A tyrosine on a β-strand, offering both a flat ring and hydrogen-bonding groups, marks this site on the RNA-binding domain of transcription termination factor Rho from Borreliella burgdorferi. The site also includes other aromatic residues, charged loops and a stretch of helix.

Target sequence: DVLFTGVLDVLSDGYGFLRTASNSYLSGGNDVYVSPSQIRLFNLRTGDILYGQIRSPRDGERFFAMVKIKSINDQD

Starting nanobody: QVQLVESGGGLVQPGGSLRLSCAASGRTDLWDRLYRLAWFRQAPGQGLEAVATIRTSGGTTYYADSVKGRFTISRDNSKNTLYLQMNSLRAEDTAVYYCAANDDEDSPSYYWGQGTLVTVSS

The two are predicted to dock like this:
Amino acid sequence: DVLFTGVLDVLSDGYGFLRTASNSYLSGGNDVYVSPSQIRLFNLRTGDILYGQIRSPRDGERFFAMVKIKSINDQD
Amino acid sequence: QVQLVESGGGLVQPGGSLRLSCAASGRTDLWDRLYRLAWFRQAPGQGLEAVATIRTSGGTTYYADSVKGRFTISRDNSKNTLYLQMNSLRAEDTAVYYCAANDDEDSPSYYWGQGTLVTVSS
């Protein structure tokens, strides 16, 4: 149960990545993948601050992944 | 399954241009089922950054703010090839560039190329 907070950057009409709040997106650690289903379900947009549970990459993956969103912009 | 091989990297001066190519082979029947094609880059000691993405249906593109107006993603389906045209290169564009594709819109799992090095330096 790993918790993470980051700023969402939605790509290509569908999926996104959370960046760390350190404002060092290019120099930061691993980005967190946010699926199109999650973005559509919660009507997420670039710039939203997400807090929730993440998981580490599975075999063959290069990204952490958002598992459960707990708050959006400090509200849920 | 699908193999992706990048080419076109090299040393270039600031302000120069390069065109990266990514050819698909192996399970080429999978090319028709790919959902997104993308270029990622990784500078030394840094994480992966999504540079440009193109959807296989409709051709919708995305570009990172750092490359908008300078880089263009495109594809040639007759050759199963993805391209990245890089113009007005800057030192901060120095990175290993990876071609990537996925076949499941919700999955963070991509097929990855081995990468091609782009160095922008005087």

All structures and binding outcomes here are computed, not measured. Every swap is in the nanobody, and each candidate is built from and compared with the working design, the best so far.

## Candidate 1

T53→F in CDR2, with D106→F and Y110→V in CDR3, is predicted to be deleterious. Neither this more hydrophobic variant nor the start can be placed reliably on the target, so contacts offer no explanation.

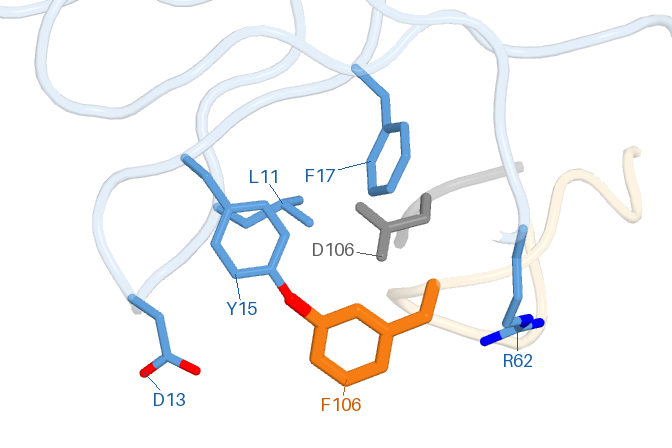
D106→F near target Y15, F17 and R62, with the old binder overlaid on the new pose, the old side chain gray, the new orange and target residues blue. Only one of the repeated predictions is pictured each time, with dashes for its possible hydrogen bonds; the text counts only contacts that most of the models share.

## Candidate 2

Predicted affinity falls with R33→E and R36→Y in CDR1 and T60→R in CDR2. CDR1 loses two positive charges and gains a negative one, but the binding geometry remains uncertain.

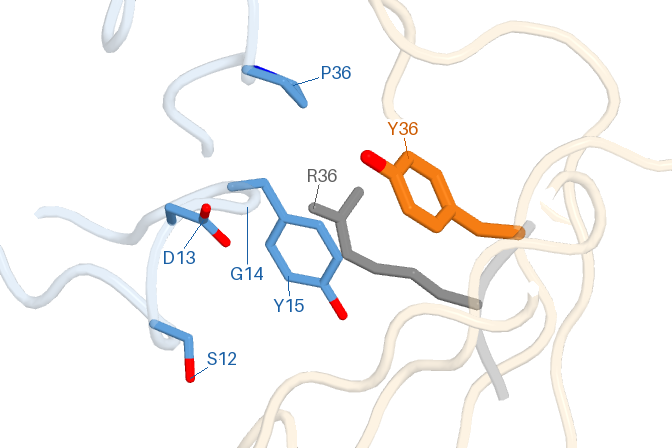
R36→Y beside target D13, Y15 and P36.

## Candidate 3

R36→Y alone is expected to hurt. No dependable pose shows why a ring serves less well than arginine here, and the start remains the working design.

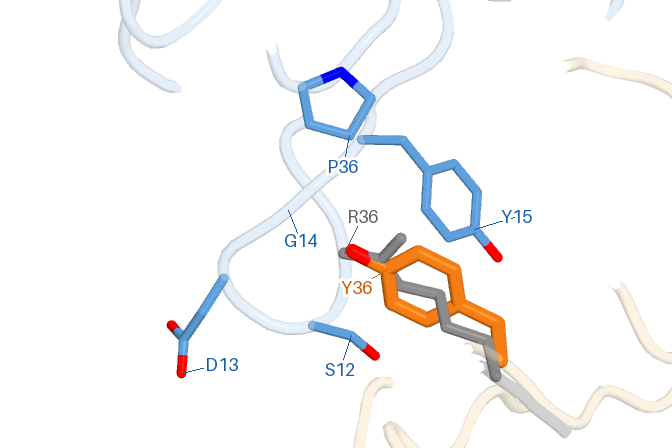
R36→Y with target S12 through Y15 and P36.

## Candidate 4

D29→E in CDR1, G58→D in CDR2 and S109→A in CDR3 are together expected to help slightly, and all are carried forward. A credible pose emerges, in which binder A109 grazes target G60 and E61, while binder E29 and D58 make no lasting contact. No single swap can take the credit.

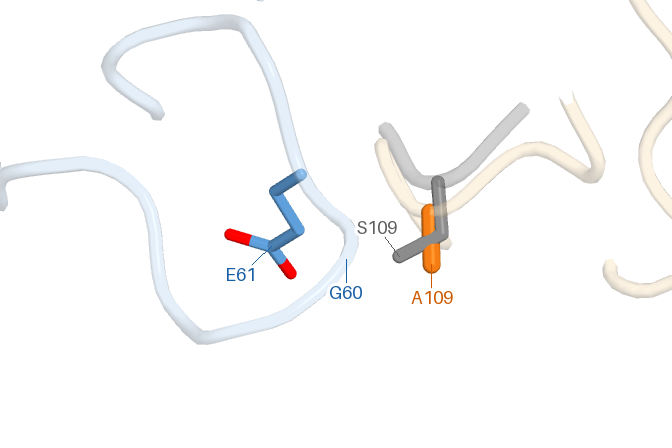
S109→A beside target G60 and E61.

## Candidate 5

With D32→G and R36→Q in CDR1 and N102→K in CDR3, the nanobody is predicted to bind worse. Of the replaced residues, only R36 steadily engages the target, forming a salt bridge with its D13 and resting against its Y15. Neutral glutamine cannot keep that bridge, which may contribute, but the new pose is too uncertain to tell.

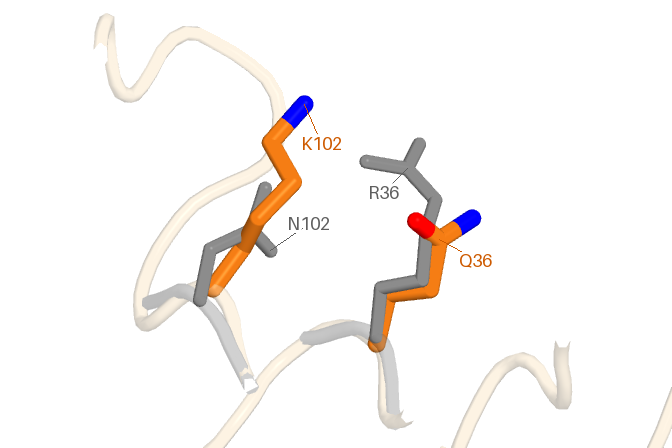
R36→Q and N102→K, with the old binder overlaid on the new pose and no target residue near enough to draw.

## Candidate 6

R36→Y, now made in candidate 4, is predicted to be beneficial and is kept. The tyrosine gives up the salt bridge to target D13 and lies against target Y15 and P36. Binder T53 moves its hydrogen bond from target D13 to Y15 and also packs there, while binder A50 loses a backbone hydrogen bond to target N30.

Packing among rings plausibly repays the lost charge pair. The contrast with candidate 3 shows that a swap's value depends on the surrounding sequence.

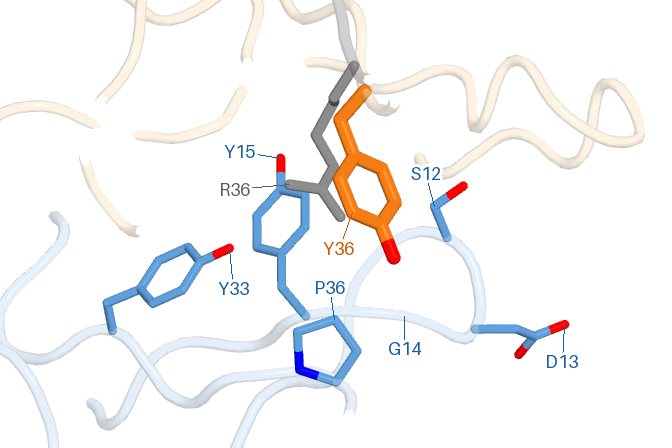
R36→Y among target D13, Y15, Y33 and P36.

## Candidate 7

On swapping N102→K alone, predicted affinity falls sharply. The asparagine only brushes target Y33, and with lysine no reliable pose remains. The longer, charged side chain may be hard to accommodate in this arrangement.

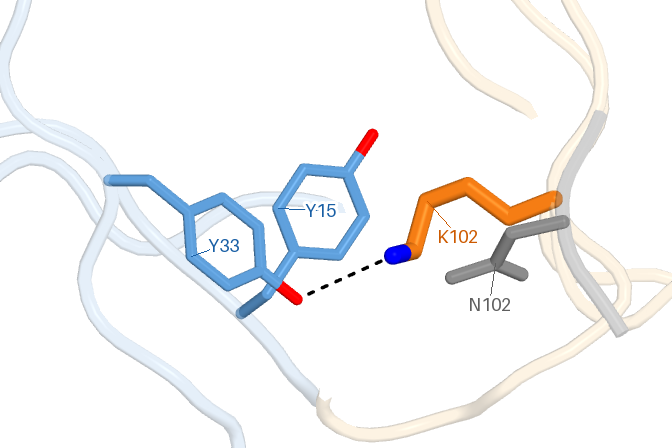
N102→K near target Y15 and Y33.

## Candidate 8

Combining Y36→S, N102→K and Y110→R is expected to give a stronger binder, which becomes the working design. The pose shifts. Binder S36 lacks the tyrosine's steady contacts, K102 hydrogen-bonds to target Y33, and R110 packs against target E61, where Y110 only skimmed neighboring G60.

Elsewhere, binder Y62 settles against target D13, and binder D106 and G113 gain backbone hydrogen bonds to target Y33 and R62, respectively. Binder T53 releases target Y15, and binder R55 loses its hydrogen bond to the target D13 backbone. The accompanying swaps may permit a pose that suits lysine, though their roles are not separated.

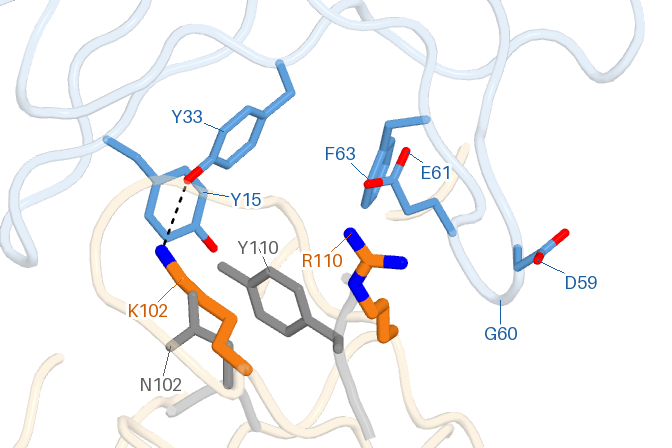
Y110→R and N102→K with target Y15, Y33, G60 and E61.

## Candidate 9

R110→L is predicted to be strongly deleterious. Leucine still lies against target E61, and new hydrogen bonds join binder Q46 to target L26 and binder Y63 to target S12. Packing alone therefore seems insufficient: arginine's positive charge probably suits this acidic loop, even without a modelled salt bridge.

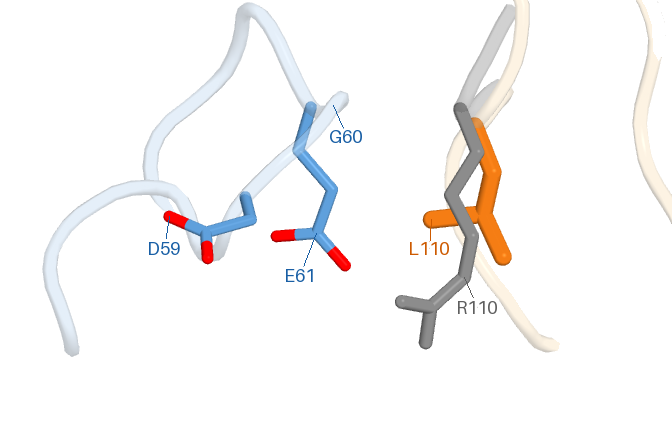
R110→L beside target D59, G60 and E61.

## Candidate 10

The CDR3 swaps K102→I, D106→L and A109→L are expected to hurt greatly. Binder I102 packs against target Y15 and Y33 but lacks lysine's hydrogen bond. Binder D106 had hydrogen-bonded to target Y33 and to both the side chain and backbone of target S37; leucine makes only glancing contact there.

Binder L109 gains packing on target F63, and binder Y35 and S36 pick up contacts as Y62 loses its own. These gains apparently cannot replace CDR3's polar interactions.

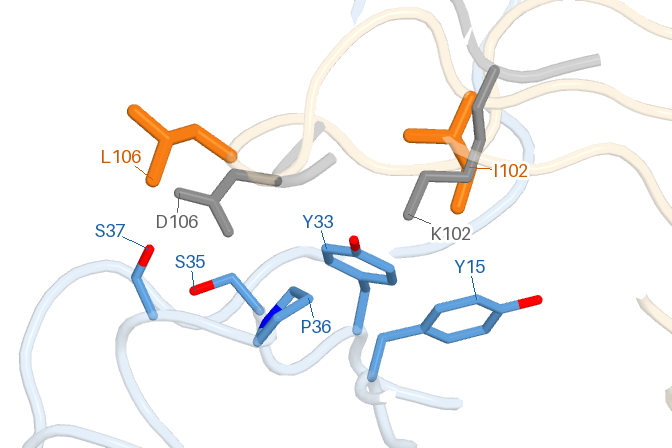
D106→L and K102→I with target Y15, Y33, S35 and S37.

## Candidate 11

A109→R is expected to make a much weaker binder. Alanine lightly touches target G60 and E61, whereas arginine leaves the pose unresolved. Despite the nearby negative charge, there may be too little room for so long a side chain.

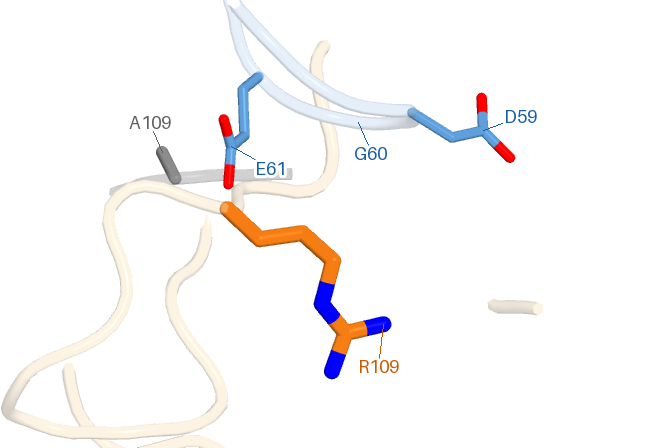
A109→R near target D59, G60 and E61.

## Candidate 12

With D106→L alone, predicted affinity falls steeply. Aspartate fits against target S35 and S37, where its carboxylate is suited to accepting hydrogen bonds at the start of a helix. Leucine's side chain can accept none, a likely reason that no convincing pose survives.

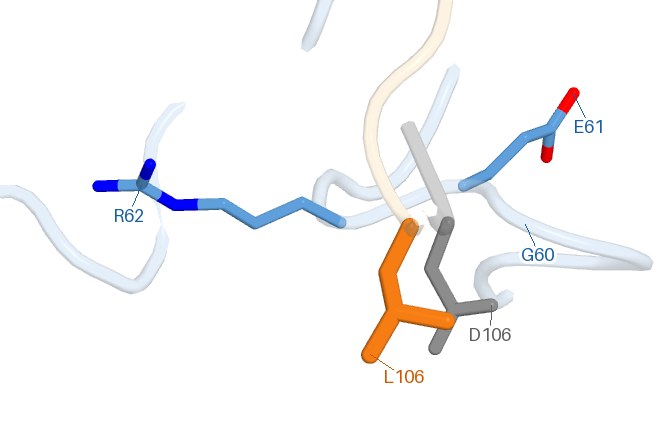
D106→L near target G60, E61 and R62, with the old binder overlaid on the new pose.

## Candidate 13

A nanobody carrying E105→Q, D106→L and A109→N is predicted to bind far worse. Binder E105 rests on target P36 and forms a salt bridge with target R40, which glutamine cannot reproduce. The pose becomes uncertain, but D106→L does that alone, so the bridge's worth is unknown.

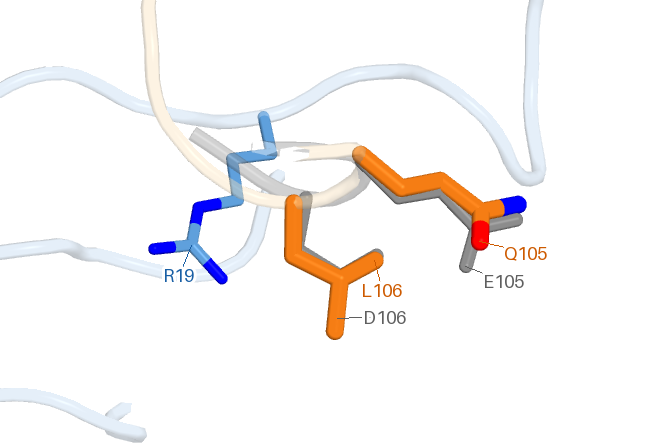
D106→L and E105→Q near target R19, with the old binder overlaid on the new pose.

## Candidate 14

D106→N is expected to hurt severely. Asparagine nearly matches aspartate in shape, yet the nanobody no longer docks reliably. The hydrogen bonds to target S37 probably depend on the negative charge or on having two acceptor oxygens.

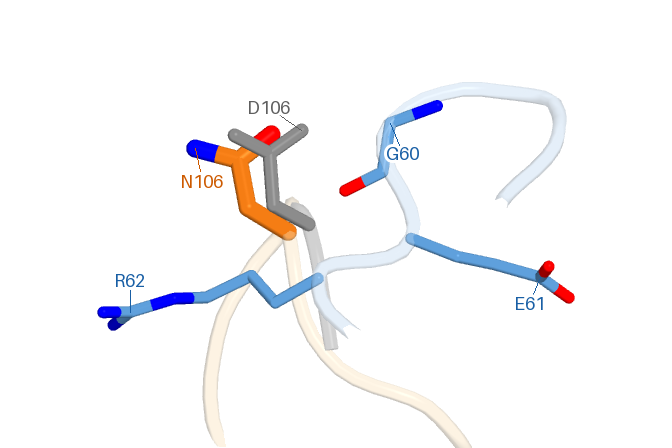
D106→N near target G60, E61 and R62, with the old binder overlaid on the new pose.

## Candidate 15

The reversal K102→N is predicted to be deleterious. Lysine's hydrogen bond to target Y33 gives way to a faint touch, and binder D106 loses contacts with target Y33, S35 and the S37 backbone. New hydrogen bonds from binder Q42, T53 and E105 evidently do not compensate. In this background, lysine seems to help seat CDR3.

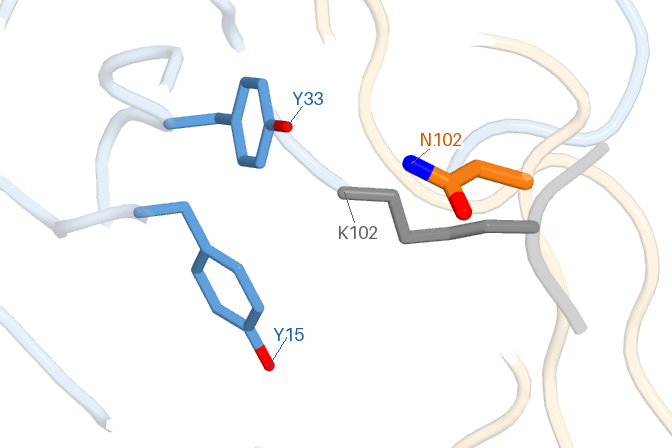
K102→N beside target Y15 and Y33.

## Candidate 16

Predicted affinity falls a long way with K102→Y, P108→F and A109→S. Binder P108 nestles against target Y33 and E61, and proline also restrains a loop's backbone. Two new aromatic rings may crowd or reshape CDR3, but without a trustworthy pose the cause stays open.

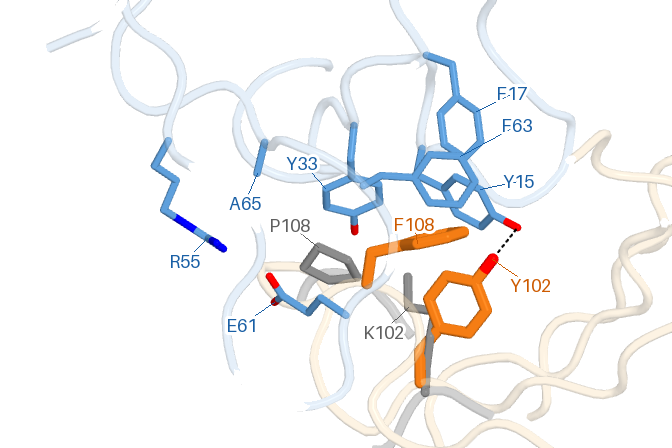
P108→F and K102→Y among target Y15, F17, Y33, E61 and F63.

## Candidate 17

K102→N, A109→S and Y110→R→Y, the last undoing the swap from candidate 8, restore the starting CDR3 and are predicted to be strongly deleterious. The basic side chains that meet target Y33 and E61 are both gone, and no clear pose remains. The loss exceeds that from K102→N alone, suggesting that at least one of the other swaps also costs.

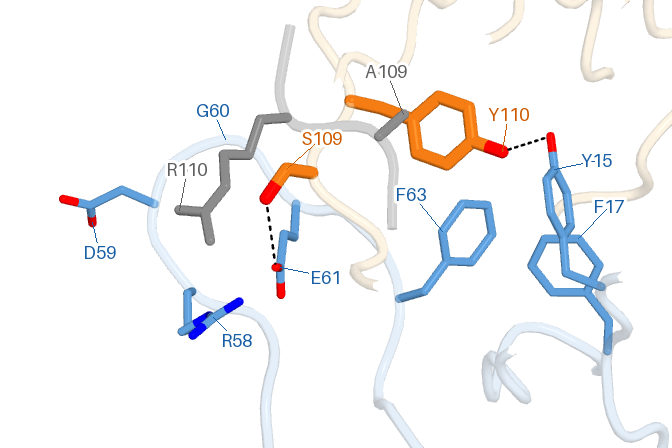
R110→Y and A109→S near target D59, G60, E61 and F63.

## Candidate 18

With D58→G in CDR2, predicted affinity rises slightly, and the swap is kept. Neither residue steadily touches the target, but nearby binder R55 regains its hydrogen bond to the target D13 backbone. The effect is presumably indirect, perhaps through a more flexible loop.

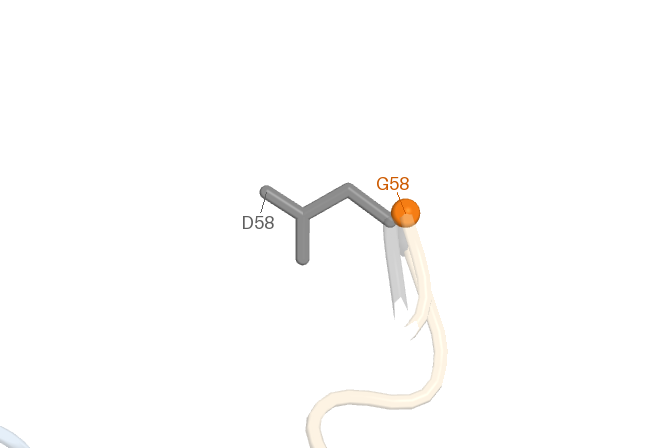
D58→G, with no target residue near enough to draw.

## Candidate 19

D106→Q, S107→V and P108→K are expected to yield a far weaker binder. All three original residues engage target Y33, the first two through backbone hydrogen bonds and the proline through packing. The variant cannot be placed with confidence, possibly because this stretch loses both its shape and its carboxylate.

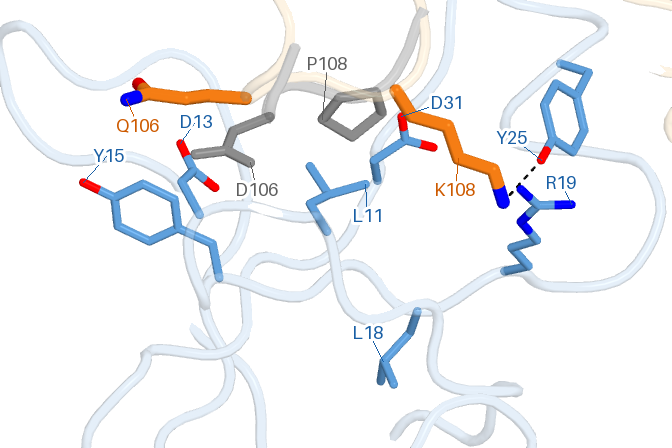
P108→K and D106→Q near target D13, Y15, R19 and D31, with the old binder overlaid on the new pose.

## What the predictions favor

Candidate 18 is the best overall and is predicted to bind far better than the start, with moderate confidence in its modelled interface. Its net swaps are D29→E, R36→S, N102→K, S109→A and Y110→R.

Final nanobody: QVQLVESGGGLVQPGGSLRLSCAASGRTELWDRLYSLAWFRQAPGQGLEAVATIRTSGGTTYYADSVKGRFTISRDNSKNTLYLQMNSLRAEDTAVYYCAAKDDEDSPARYWGQGTLVTVSS

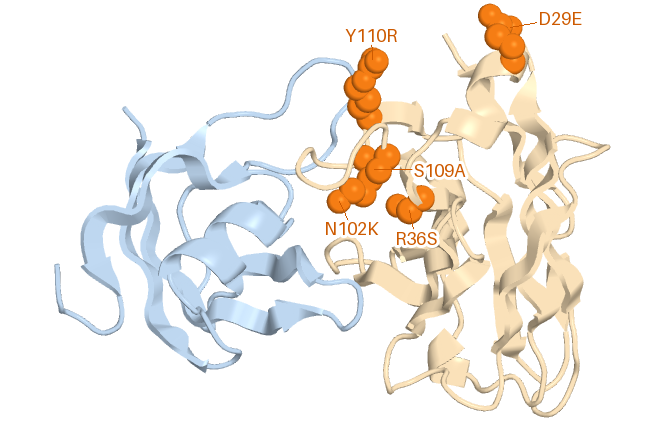
The final complex, with the target pale blue, the binder pale orange and side chains that differ from the start as orange spheres.

The predictions favor a CDR3 gathered around target Y33, which meets binder K102, P108 and the backbone at 106 and 107. Toward the target helix they favor acidic side chains: clearly aspartate at binder 106 for target S37 and, less certainly, glutamate at 105 for target R40. Toward the target's E61 loop they favor a small residue at binder 109 and arginine at 110. Binder framework residues F40, L48, Y98 and W112 cover the target's R62 and F63 patch, while binder R55 and Y62 meet its D13 loop, though no swap tests these.

The changes to avoid are neutral replacements at binder 106, even asparagine, along with arginine at 109 and leucine at 110. Lysine at 102 is favored only in the background that includes S36 and R110, so these three binder residues are best kept together.